The target is the N-terminal domain-containing thiol:disulfide interchange protein DsbD from a Bacteroidota bacterium: MNCCSLFLFVVLSLFGDQQKQFVSFNDTEVRISEEKEILIITLPFTIDEGYHIQAESETLNNLIATEISFEKNGSFDILYYKFSLTNYETVVLNEFSHRVLSDKVEVTLALKFKENKSKKGLGLNGELYYQACDDQRCFFPRSLAFNVAL

The starting design is a 92-residue helical minibinder: MTKEEAGKKYLEQLQRALDGEITPQEFAQSEDVQIYQQFLDQPPNPYEAFREFVLANREFYEENKDKIVEVFGNENDDAKTFVRMVKRILSQ

Folding the sequences together gives this model.
């Protein structure tokens, strides 16, 4: 009798929460401009319709603020970054309001090459760490890896 | 099955993964892990339920945190998320 085993496989598929991303990295819409040794890179993300991610640390419900990080590389330095396009909304969860991001998010960073080396063949690896919610519940935090050809 | 019993079975599978008896993927797909995740999947915030579980089992997670990073830290996005959640909770 393998009915219970088959049921569990179906349940796993329905709970795609473990591997499902609520945010996409729009790699074809990356913008790069260069001024001397400094590269200005804009990283575009799209949040799935019906969901939002947290704009700030939220302590009342232990919600995880959206964070971005970049892999260290000996060929360049990250000088700074900021969330440069944000569609802020205020939502209510468990009777507490807080700011969230929805739809489109952009992160702009400044990258400086070391030793005036060519950017050819280099990549910027990074990760977006976020917690998505819909209008009724939140999901486990996610890590979205991304890569940008420089 | 009670939530407490499911949690113990979840930790048994996690220990098997840490010991190399199953892969991180086999851990994530095991029945015992799927059942416990259903208990954790509660409105409004399943992260809060997971946080409570880690803290209730703090000794286990503290003893094994380096191994958790080693086994899960470079597998995939879900495994990286798991590692990040554990490290954040233990630092609080």
């Amino acid at each position: 009798m393998n009915c219970c085993s088959l049921f569990l496989f179906v349940v796993l598929s329905l709970f795609g929460d473990q591997q499902k991303q609520f945010v996409s990295f729009n790699d074809t819409e990356v913008r790069i401009s260069e001024e001397k040794e400094i590269l200005i890179i804009t990283l575009p993300f799209t949040i799935d319709e019906g969901y939002h991610i947290q704009a700030e640390s939220e302590t009342l419900n232990n919600l995880i603020a959206t964070e971005i990080s970049f892999e260290k590389n000996g060929s360049f330095d990250i000088l700074y970054y900021k969330f440069s396009l944000t569609n802020y909304e205020t939502v209510v969860l468990n009777e507490f309001s807080h700011r969230v991001l929805s739809d489109k998010v952009e992160v702009t960073l400044a990258l400086k090459f070391k030793e005036n080396k060519s950017k050819k063949g280099l990549g910027l690896n990074g990760e977006l760490y976020y917690q998505a919610c819909d209008d009724q519940r939140c999901f486990f935090p996610r890590s979205l890896a991304f890569n940008v050809a420089l | 099955m009670t939530k407490e019993e499911a949690g113990k079975k979840y930790l048994e599978q996690l220990q098997r993964a840490l010991d190399g008896e199953i892969t991180p993927q086999e851990f994530a797909q095991s029945e015992d892990v799927q059942i416990y995740q259903q208990f954790l999947d509660q409105p409004p915030n399943p992260y809060e339920a997971f946080r409570e579980f880690v803290l209730a089992n703090r000794e286990f997670y503290e003893e094994n945190k380096d191994k958790i990073v080693e086994v899960f830290g470079n597998e995939n996005d879900d495994a990286k998320t798991f590692v990040r959640m554990v490290k954040r909770i233990l630092s609080q």

The site centers on a target loop running from Arg137 to Pro141, with Phe140 offering a large hydrophobic surface. Around it lie a second loop (Asn61 to Ile64), strands carrying Glu67, Glu127, Tyr129, Gln131 and Ser143, and a helical stretch near Phe15. The binder meets them with helices 3, 4 and 5 and the loop between helices 3 and 4.

Every structure and binding effect here is computed, and none has been measured. Each round mutates the parent, the best design so far, and is compared with it.

Round 1. The binder's Pro46, at the start of helix 4, rests against target Cys138, Phe139 and Phe140. Does P46V enhance predicted binding?

Result: No, predicted binding falls, and the parent stays. The variant cannot be placed on the target with confidence. Proline probably both fits this surface and steadies the start of the helix, a job that branched valine does poorly.

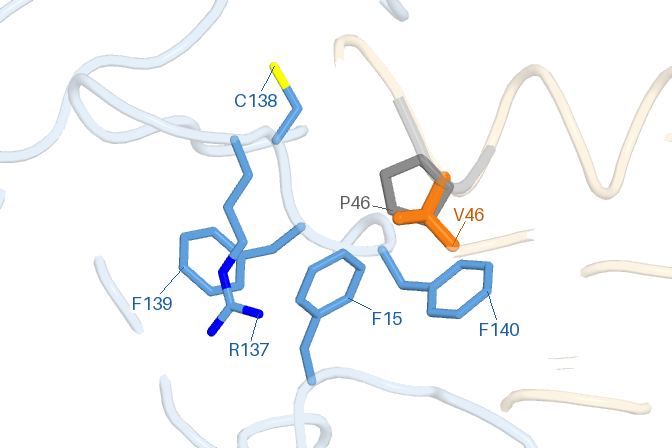
P46V beside target Cys138, Phe139 and Phe140, with the old side chain in gray, the new one in orange and target residues in blue. The close-ups each come from a single predicted structure, whose polar contacts are dashed; the description keeps to bonds found in a majority of the models.

Round 2. In binder helix 3, Gln37 only grazes target Gln18. What does Q37M do to predicted binding?

Result: It strengthens it, giving a new parent. The binder shifts and Met37 brushes Phe140, which may suit a nonpolar side chain better. Binder Asp41 also escapes the like charge of target Asp17, though Arg84 loses its salt bridge to target Glu67.

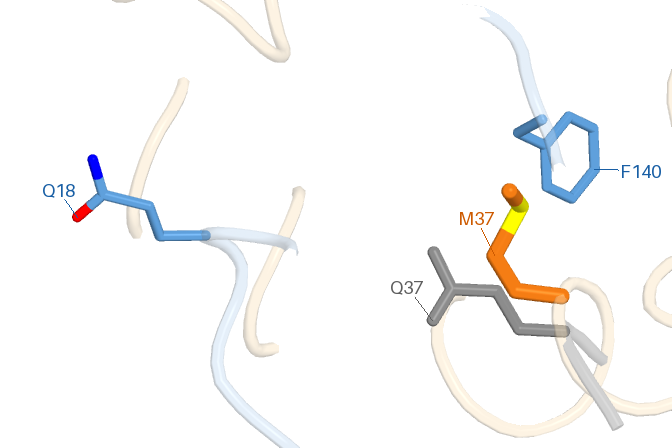
Q37M with target Gln18 and Phe140.

Round 3. Asn45, in the binder loop before helix 4, hydrogen bonds to target Gln131 and the backbone of Asn61 and Asn62. Is the N45Q variant expected to bind more tightly or more loosely than the parent?

Result: Far more loosely in the prediction, so it is dropped. No reliable binding position emerges. Glutamine has the same amide group, but its extra carbon likely pushes that group past its partners.

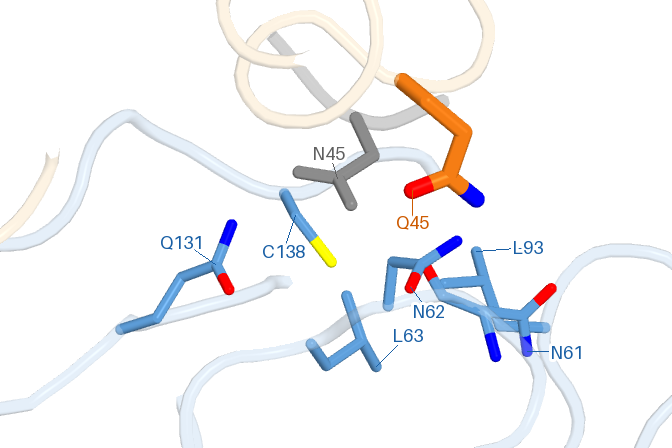
N45Q laid onto the earlier design's pose, near target Asn61, Asn62 and Gln131.

Round 4. The binder's Gln38, in helix 3, has no lasting contact with the target. What's the computed verdict on Q38K?

Result: Indifferent, with no real change in predicted binding, and the parent stays. Lys38 finds no steady partner either, so its charge presumably has little to act on.

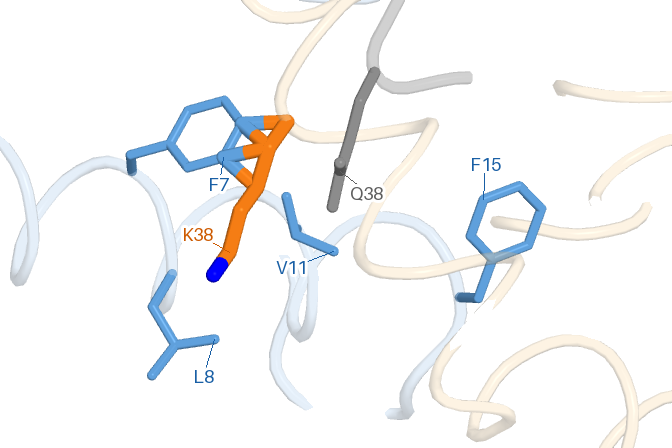
Q38K with target Phe7, Leu8, Val11 and Phe15.

Round 5. Thr81, in binder helix 5, starts out touching target Pro141 and hydrogen bonding to the side chain and backbone of Ser143. Is T81Q an upgrade over the parent for predicted binding?

Result: Yes, it's a predicted upgrade and is carried forward. The binder repositions, leaving Gln81 in only light contact with Tyr129 and Ser143. With the hydrogen bonds gone, these contacts do not explain the gain.

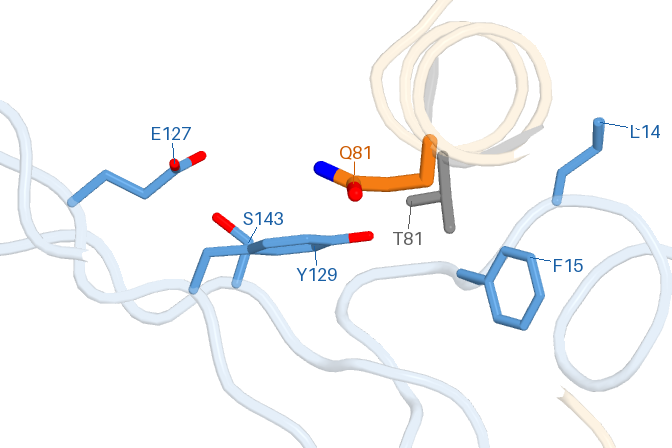
T81Q with the old binder laid onto the new pose, near target Tyr129 and Ser143.

Round 6. In binder helix 5, Asp78 now lies against target Leu14 and Phe15, while Gln81 skims Tyr129 and Ser143. Does D78T+Q81N enhance predicted binding?

Result: Yes, predicted binding improves, and both mutations join the parent. The pose moves again. Asn81 hydrogen bonds to Tyr129 and the Pro141 backbone, Thr78 lightly touches Leu12, Gly16 and Asp17, and binder Met37 settles against Phe15. A shorter amide that finds partners and the removal of a charge from a greasy patch could both help, but their shares are unknown.

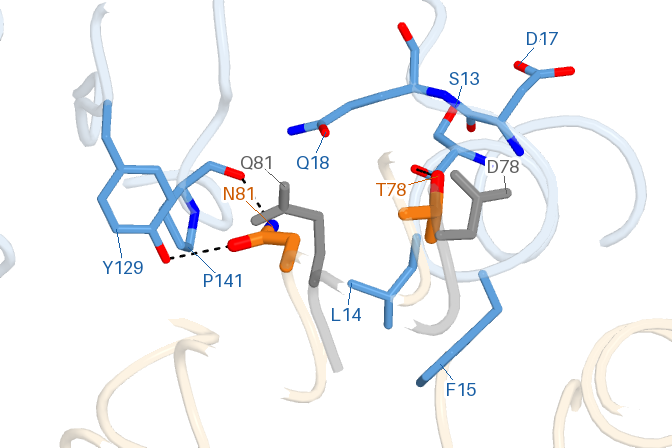
D78T+Q81N with target Leu14, Phe15, Asp17, Tyr129 and Pro141.

Round 7. Asp41, in binder helix 3, forms a salt bridge with target Arg137, and Tyr47, in helix 4, covers target Asn62, Leu63 and Ile64. What does D41Y+Y47Q do to predicted binding?

Result: It weakens it greatly, and the parent stands. In a shifted pose, Tyr41 touches Arg137 and Phe140 and makes a backbone hydrogen bond to Arg137. Gln47 contacts Ile64 and Pro141 but leaves Asn62 and Leu63, and Met37 loses Phe15. The missing ring at 47 is a plausible cause, though the added bulk or lost charge at 41 could matter too.

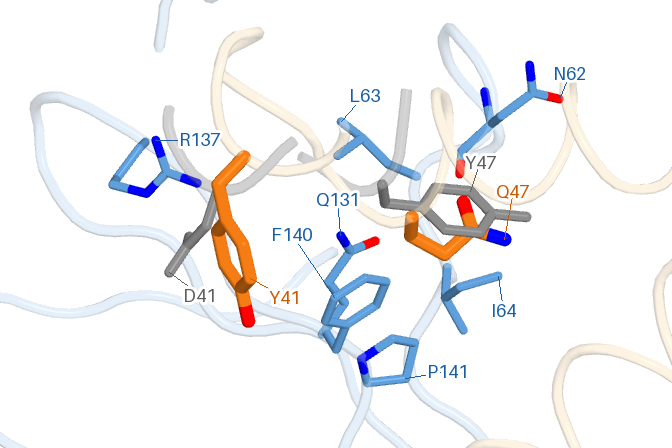
D41Y+Y47Q with target Asn62, Leu63, Ile64, Arg137 and Phe140.

Round 8. In binder helix 5, Asn81 hydrogen bonds to target Tyr129 and Pro141, while Arg84 pairs with Glu127 and leans on Tyr129. Should we expect N81H+R84I to bind more tightly or more loosely than the parent?

Result: Much more loosely, the model says, and neither mutation is kept. The complex has no dependable pose. Isoleucine cannot form a salt bridge and histidine may not fit where asparagine does, so either could be responsible.

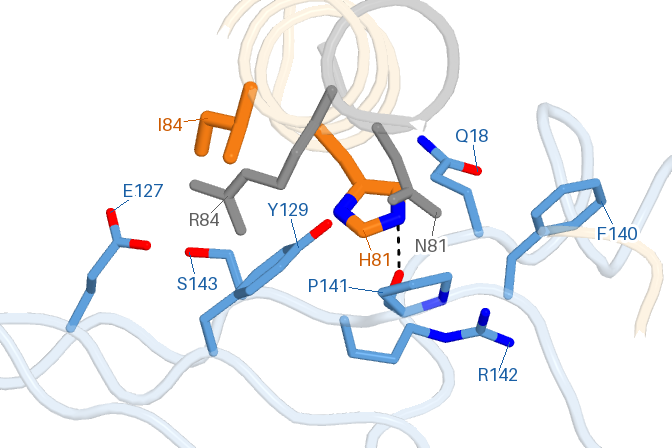
N81H+R84I with target Glu127, Tyr129 and Pro141.

Round 9. The binder's Met37 now nestles against target Val11 and Phe15, and Arg84 still engages Glu127 and Tyr129. What's the computed verdict on M37L+R84H?

Result: Unfavorable, with weaker predicted binding, so the parent stays. Leu37 keeps Phe15 but loses Val11, and His84 keeps Tyr129 but loses the salt bridge. Both replacements are shorter, and lost reach at either position may account for the drop.

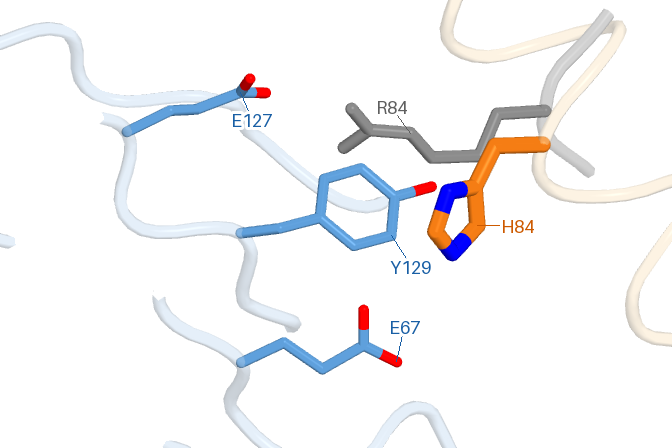
R84H with target Glu67, Glu127 and Tyr129.

Round 10. Asn76, in the binder loop leading into helix 5, makes no steady contact with the target. Is N76A a predicted upgrade over the parent?

Result: No, it's a predicted downgrade and is discarded. Ala76 also stays clear of the target, and binder Glu48 even gains a hydrogen bond to Asn62, so the contacts offer no explanation. Asparagine may help shape the binder's own loop.

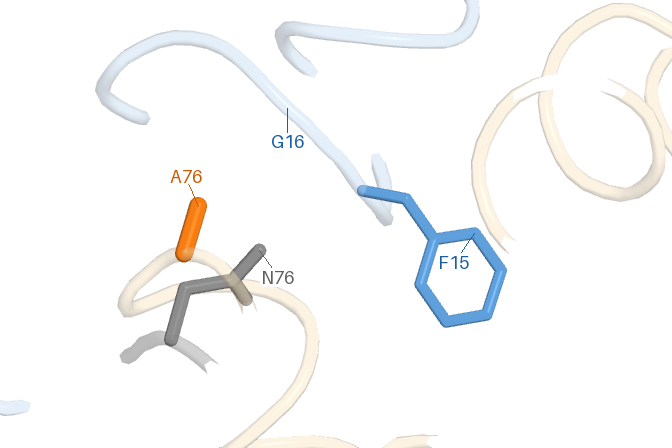
N76A with target Phe15 and Gly16.

Round 11. The binder's Tyr10, in helix 1, has no regular partner on the target. Does Y10R enhance predicted binding?

Result: No, it reduces predicted binding, and Tyr10 stays. Arg10 finds no partner either, yet binder Met37 loses Phe15 and Pro43 loses Arg137, while Phe50 gains Phe140. Perhaps the tyrosine supports the helical bundle and affects the interface indirectly.

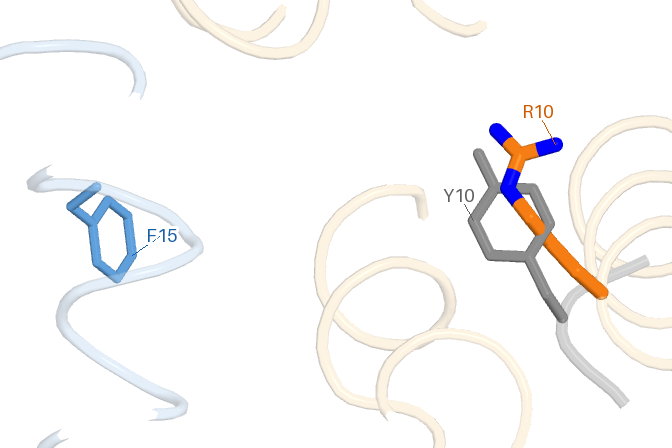
Y10R with target Phe15.

Round 12. Asp77, at the start of binder helix 5, has no persistent target contact in the parent. What does D77H do to predicted binding?

Result: It weakens it sharply and is set aside. His77 merely brushes target Asp17, too little to explain the loss. Aspartate often stabilizes the first turn of a helix, which may be its role here.

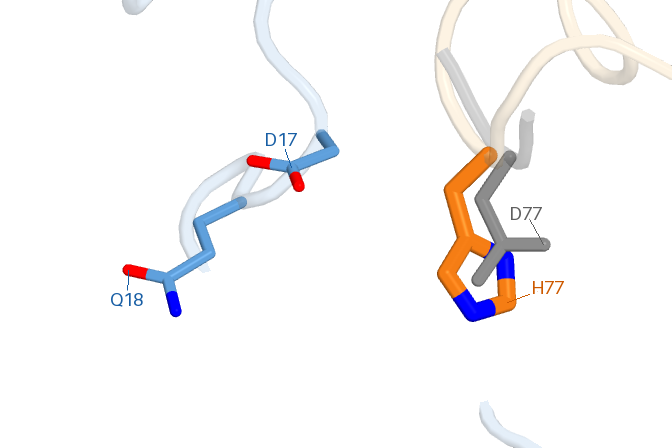
D77H with target Asp17 and Gln18.

Round 13. In binder helix 4, Tyr47 lies across target Asn62, Leu63 and Ile64, and Glu48 touches Asn62. Is Y47L+E48R modelled to bind more tightly or more loosely than the parent?

Result: Far more loosely in the model, so the parent is unchanged. Both new side chains touch the same residues as before. Elsewhere, binder Asp77 nears the like-charged Asp17 and Thr78 hydrogen bonds to the Gly16 backbone. None of this clearly explains so large a fall, though leucine's smaller surface or the charge reversal could contribute.

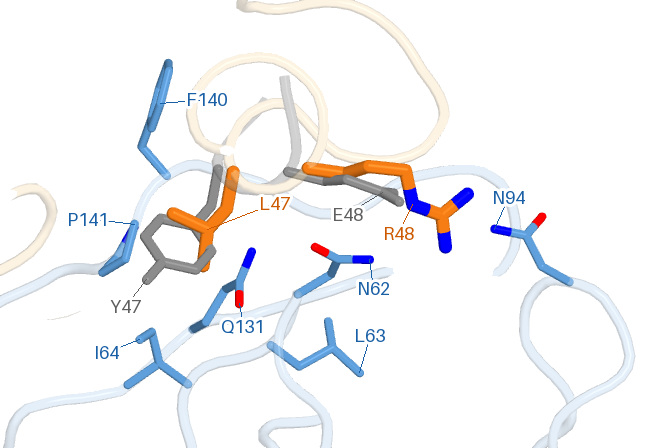
Y47L+E48R with target Asn62, Leu63 and Ile64.

Round 14. The binder's Asp41 forms its salt bridge with target Arg137, and Pro43, in the following loop, presses on the same arginine. What's the computed verdict on D41L+P43A?

Result: Favorable, with stronger predicted binding, and this becomes the parent. The binder shifts so that Leu41 sits against Phe140 and makes a backbone hydrogen bond to Arg137, which Ala43 only grazes. Glu48 gains a hydrogen bond to Asn62, while Met37 loses Phe15 and Pro46 loses Cys138.

Covering Phe140 may be worth more than the salt bridge. Tyr41 made similar contacts in round 7, however, so side-chain size or the accompanying mutation probably matters too.

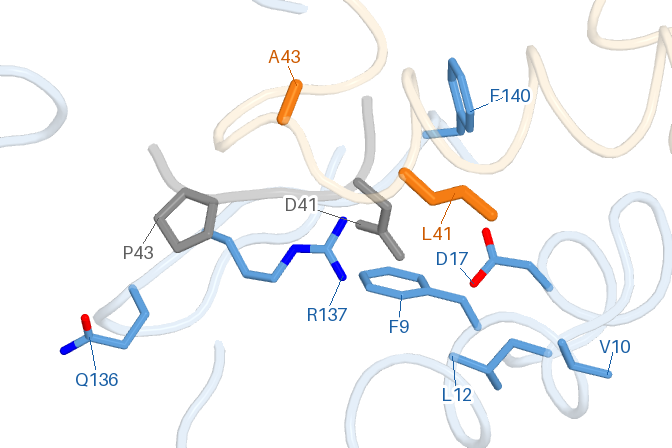
D41L+P43A with target Arg137 and Phe140.

Round 15. Arg51, in binder helix 4, lies along target Asn61 and hydrogen bonds to its backbone. Is R51L an upgrade over the parent for predicted binding?

Result: No, it's a large predicted downgrade, and Arg51 stays. Leu51 touches Asn62 instead, and the binder moves. Tyr47 picks up contacts, but Leu41 loses its hold on Arg137 and Phe140, and Pro44 loses its backbone hydrogen bond to Cys138. Leucine's side chain cannot hydrogen bond, which suggests that the arginine anchors the whole pose.

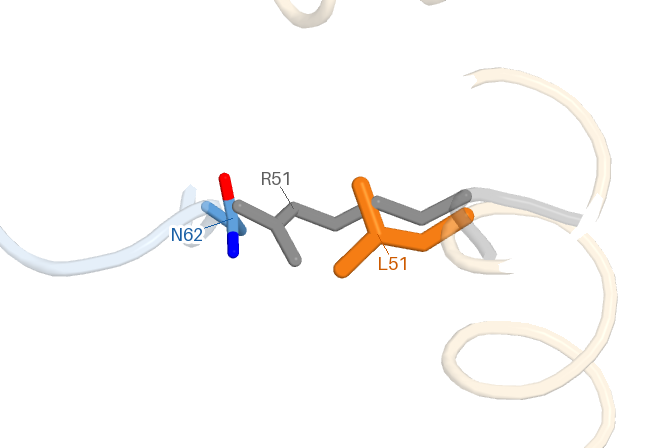
R51L with the old binder laid onto the new pose, beside target Asn62.

Round 16. The binder's Tyr47 spans target Asn62, Leu63, Ile64 and Pro141, and Phe82, in helix 5, meets Phe140. Does Y47R+F82T enhance predicted binding?

Result: No, predicted binding drops steeply, and the parent stays. The model finds no trustworthy arrangement. Losing aromatic rings beside mostly hydrophobic surfaces is the likely cause, though the two mutations cannot be separated.

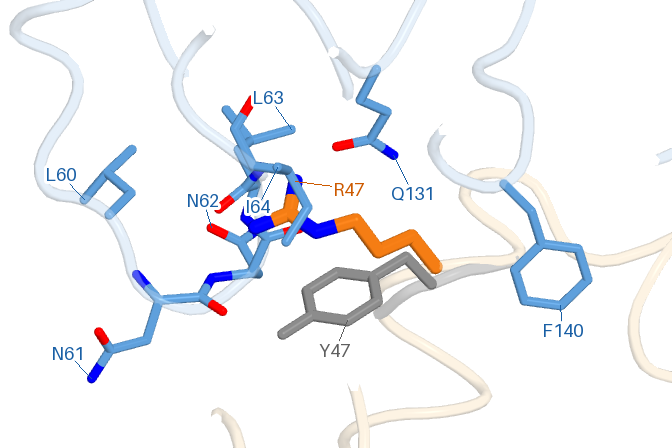
Y47R laid onto the earlier design's pose, near target Asn62, Leu63, Ile64 and Phe140.

The best design comes from round 14 and differs from the start by Q37M+D41L+P43A+D78T+T81N. It has a confidently modelled interface and is predicted to bind far better than the starting design: MTKEEAGKKYLEQLQRALDGEITPQEFAQSEDVQIYMQFLLQAPNPYEAFREFVLANREFYEENKDKIVEVFGNENDTAKNFVRMVKRILSQ

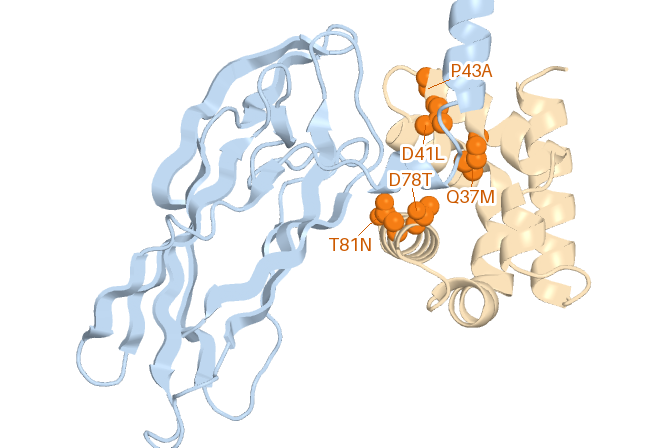
The final complex, with the target in pale blue, the binder in pale orange and side chains that differ from the start as orange spheres.

For this target, the predictions favor a hydrophobic cradle around Phe140, supplied by binder Leu40, Leu41, Pro46, Phe82 and Met85. Beside it, Tyr47 covers the target's Asn62 to Ile64 and Pro141. Every variant replacing that ring fares far worse, although each carries a second mutation. Uncharged side chains also feature near the target's helical stretch: Thr78 rests on Phe15, and methionine is preferred to glutamine at 37, despite having no steady contact in the final model.

Around this core, the favored designs use polar groups with the right reach. Binder Asn45 bonds to Asn62 and Gln131, Glu48 to Asn62, Arg51 to the Asn61 backbone, and Asn81 to Tyr129 and Pro141. Long, positive Arg84 and Arg88 pair with the target's Glu127 and Glu67, while the binder's backbone at 41 and 44 holds Arg137 and Cys138.

The predictions argue against lengthening Asn45, swapping Pro46 for valine or making position 51 hydrophobic, and they suggest caution in shortening Arg84. They also warn against treating residues without target contacts as free to change: position 38 tolerates lysine, but the mutations at Tyr10, Asn76 and Asp77 all weaken predicted binding.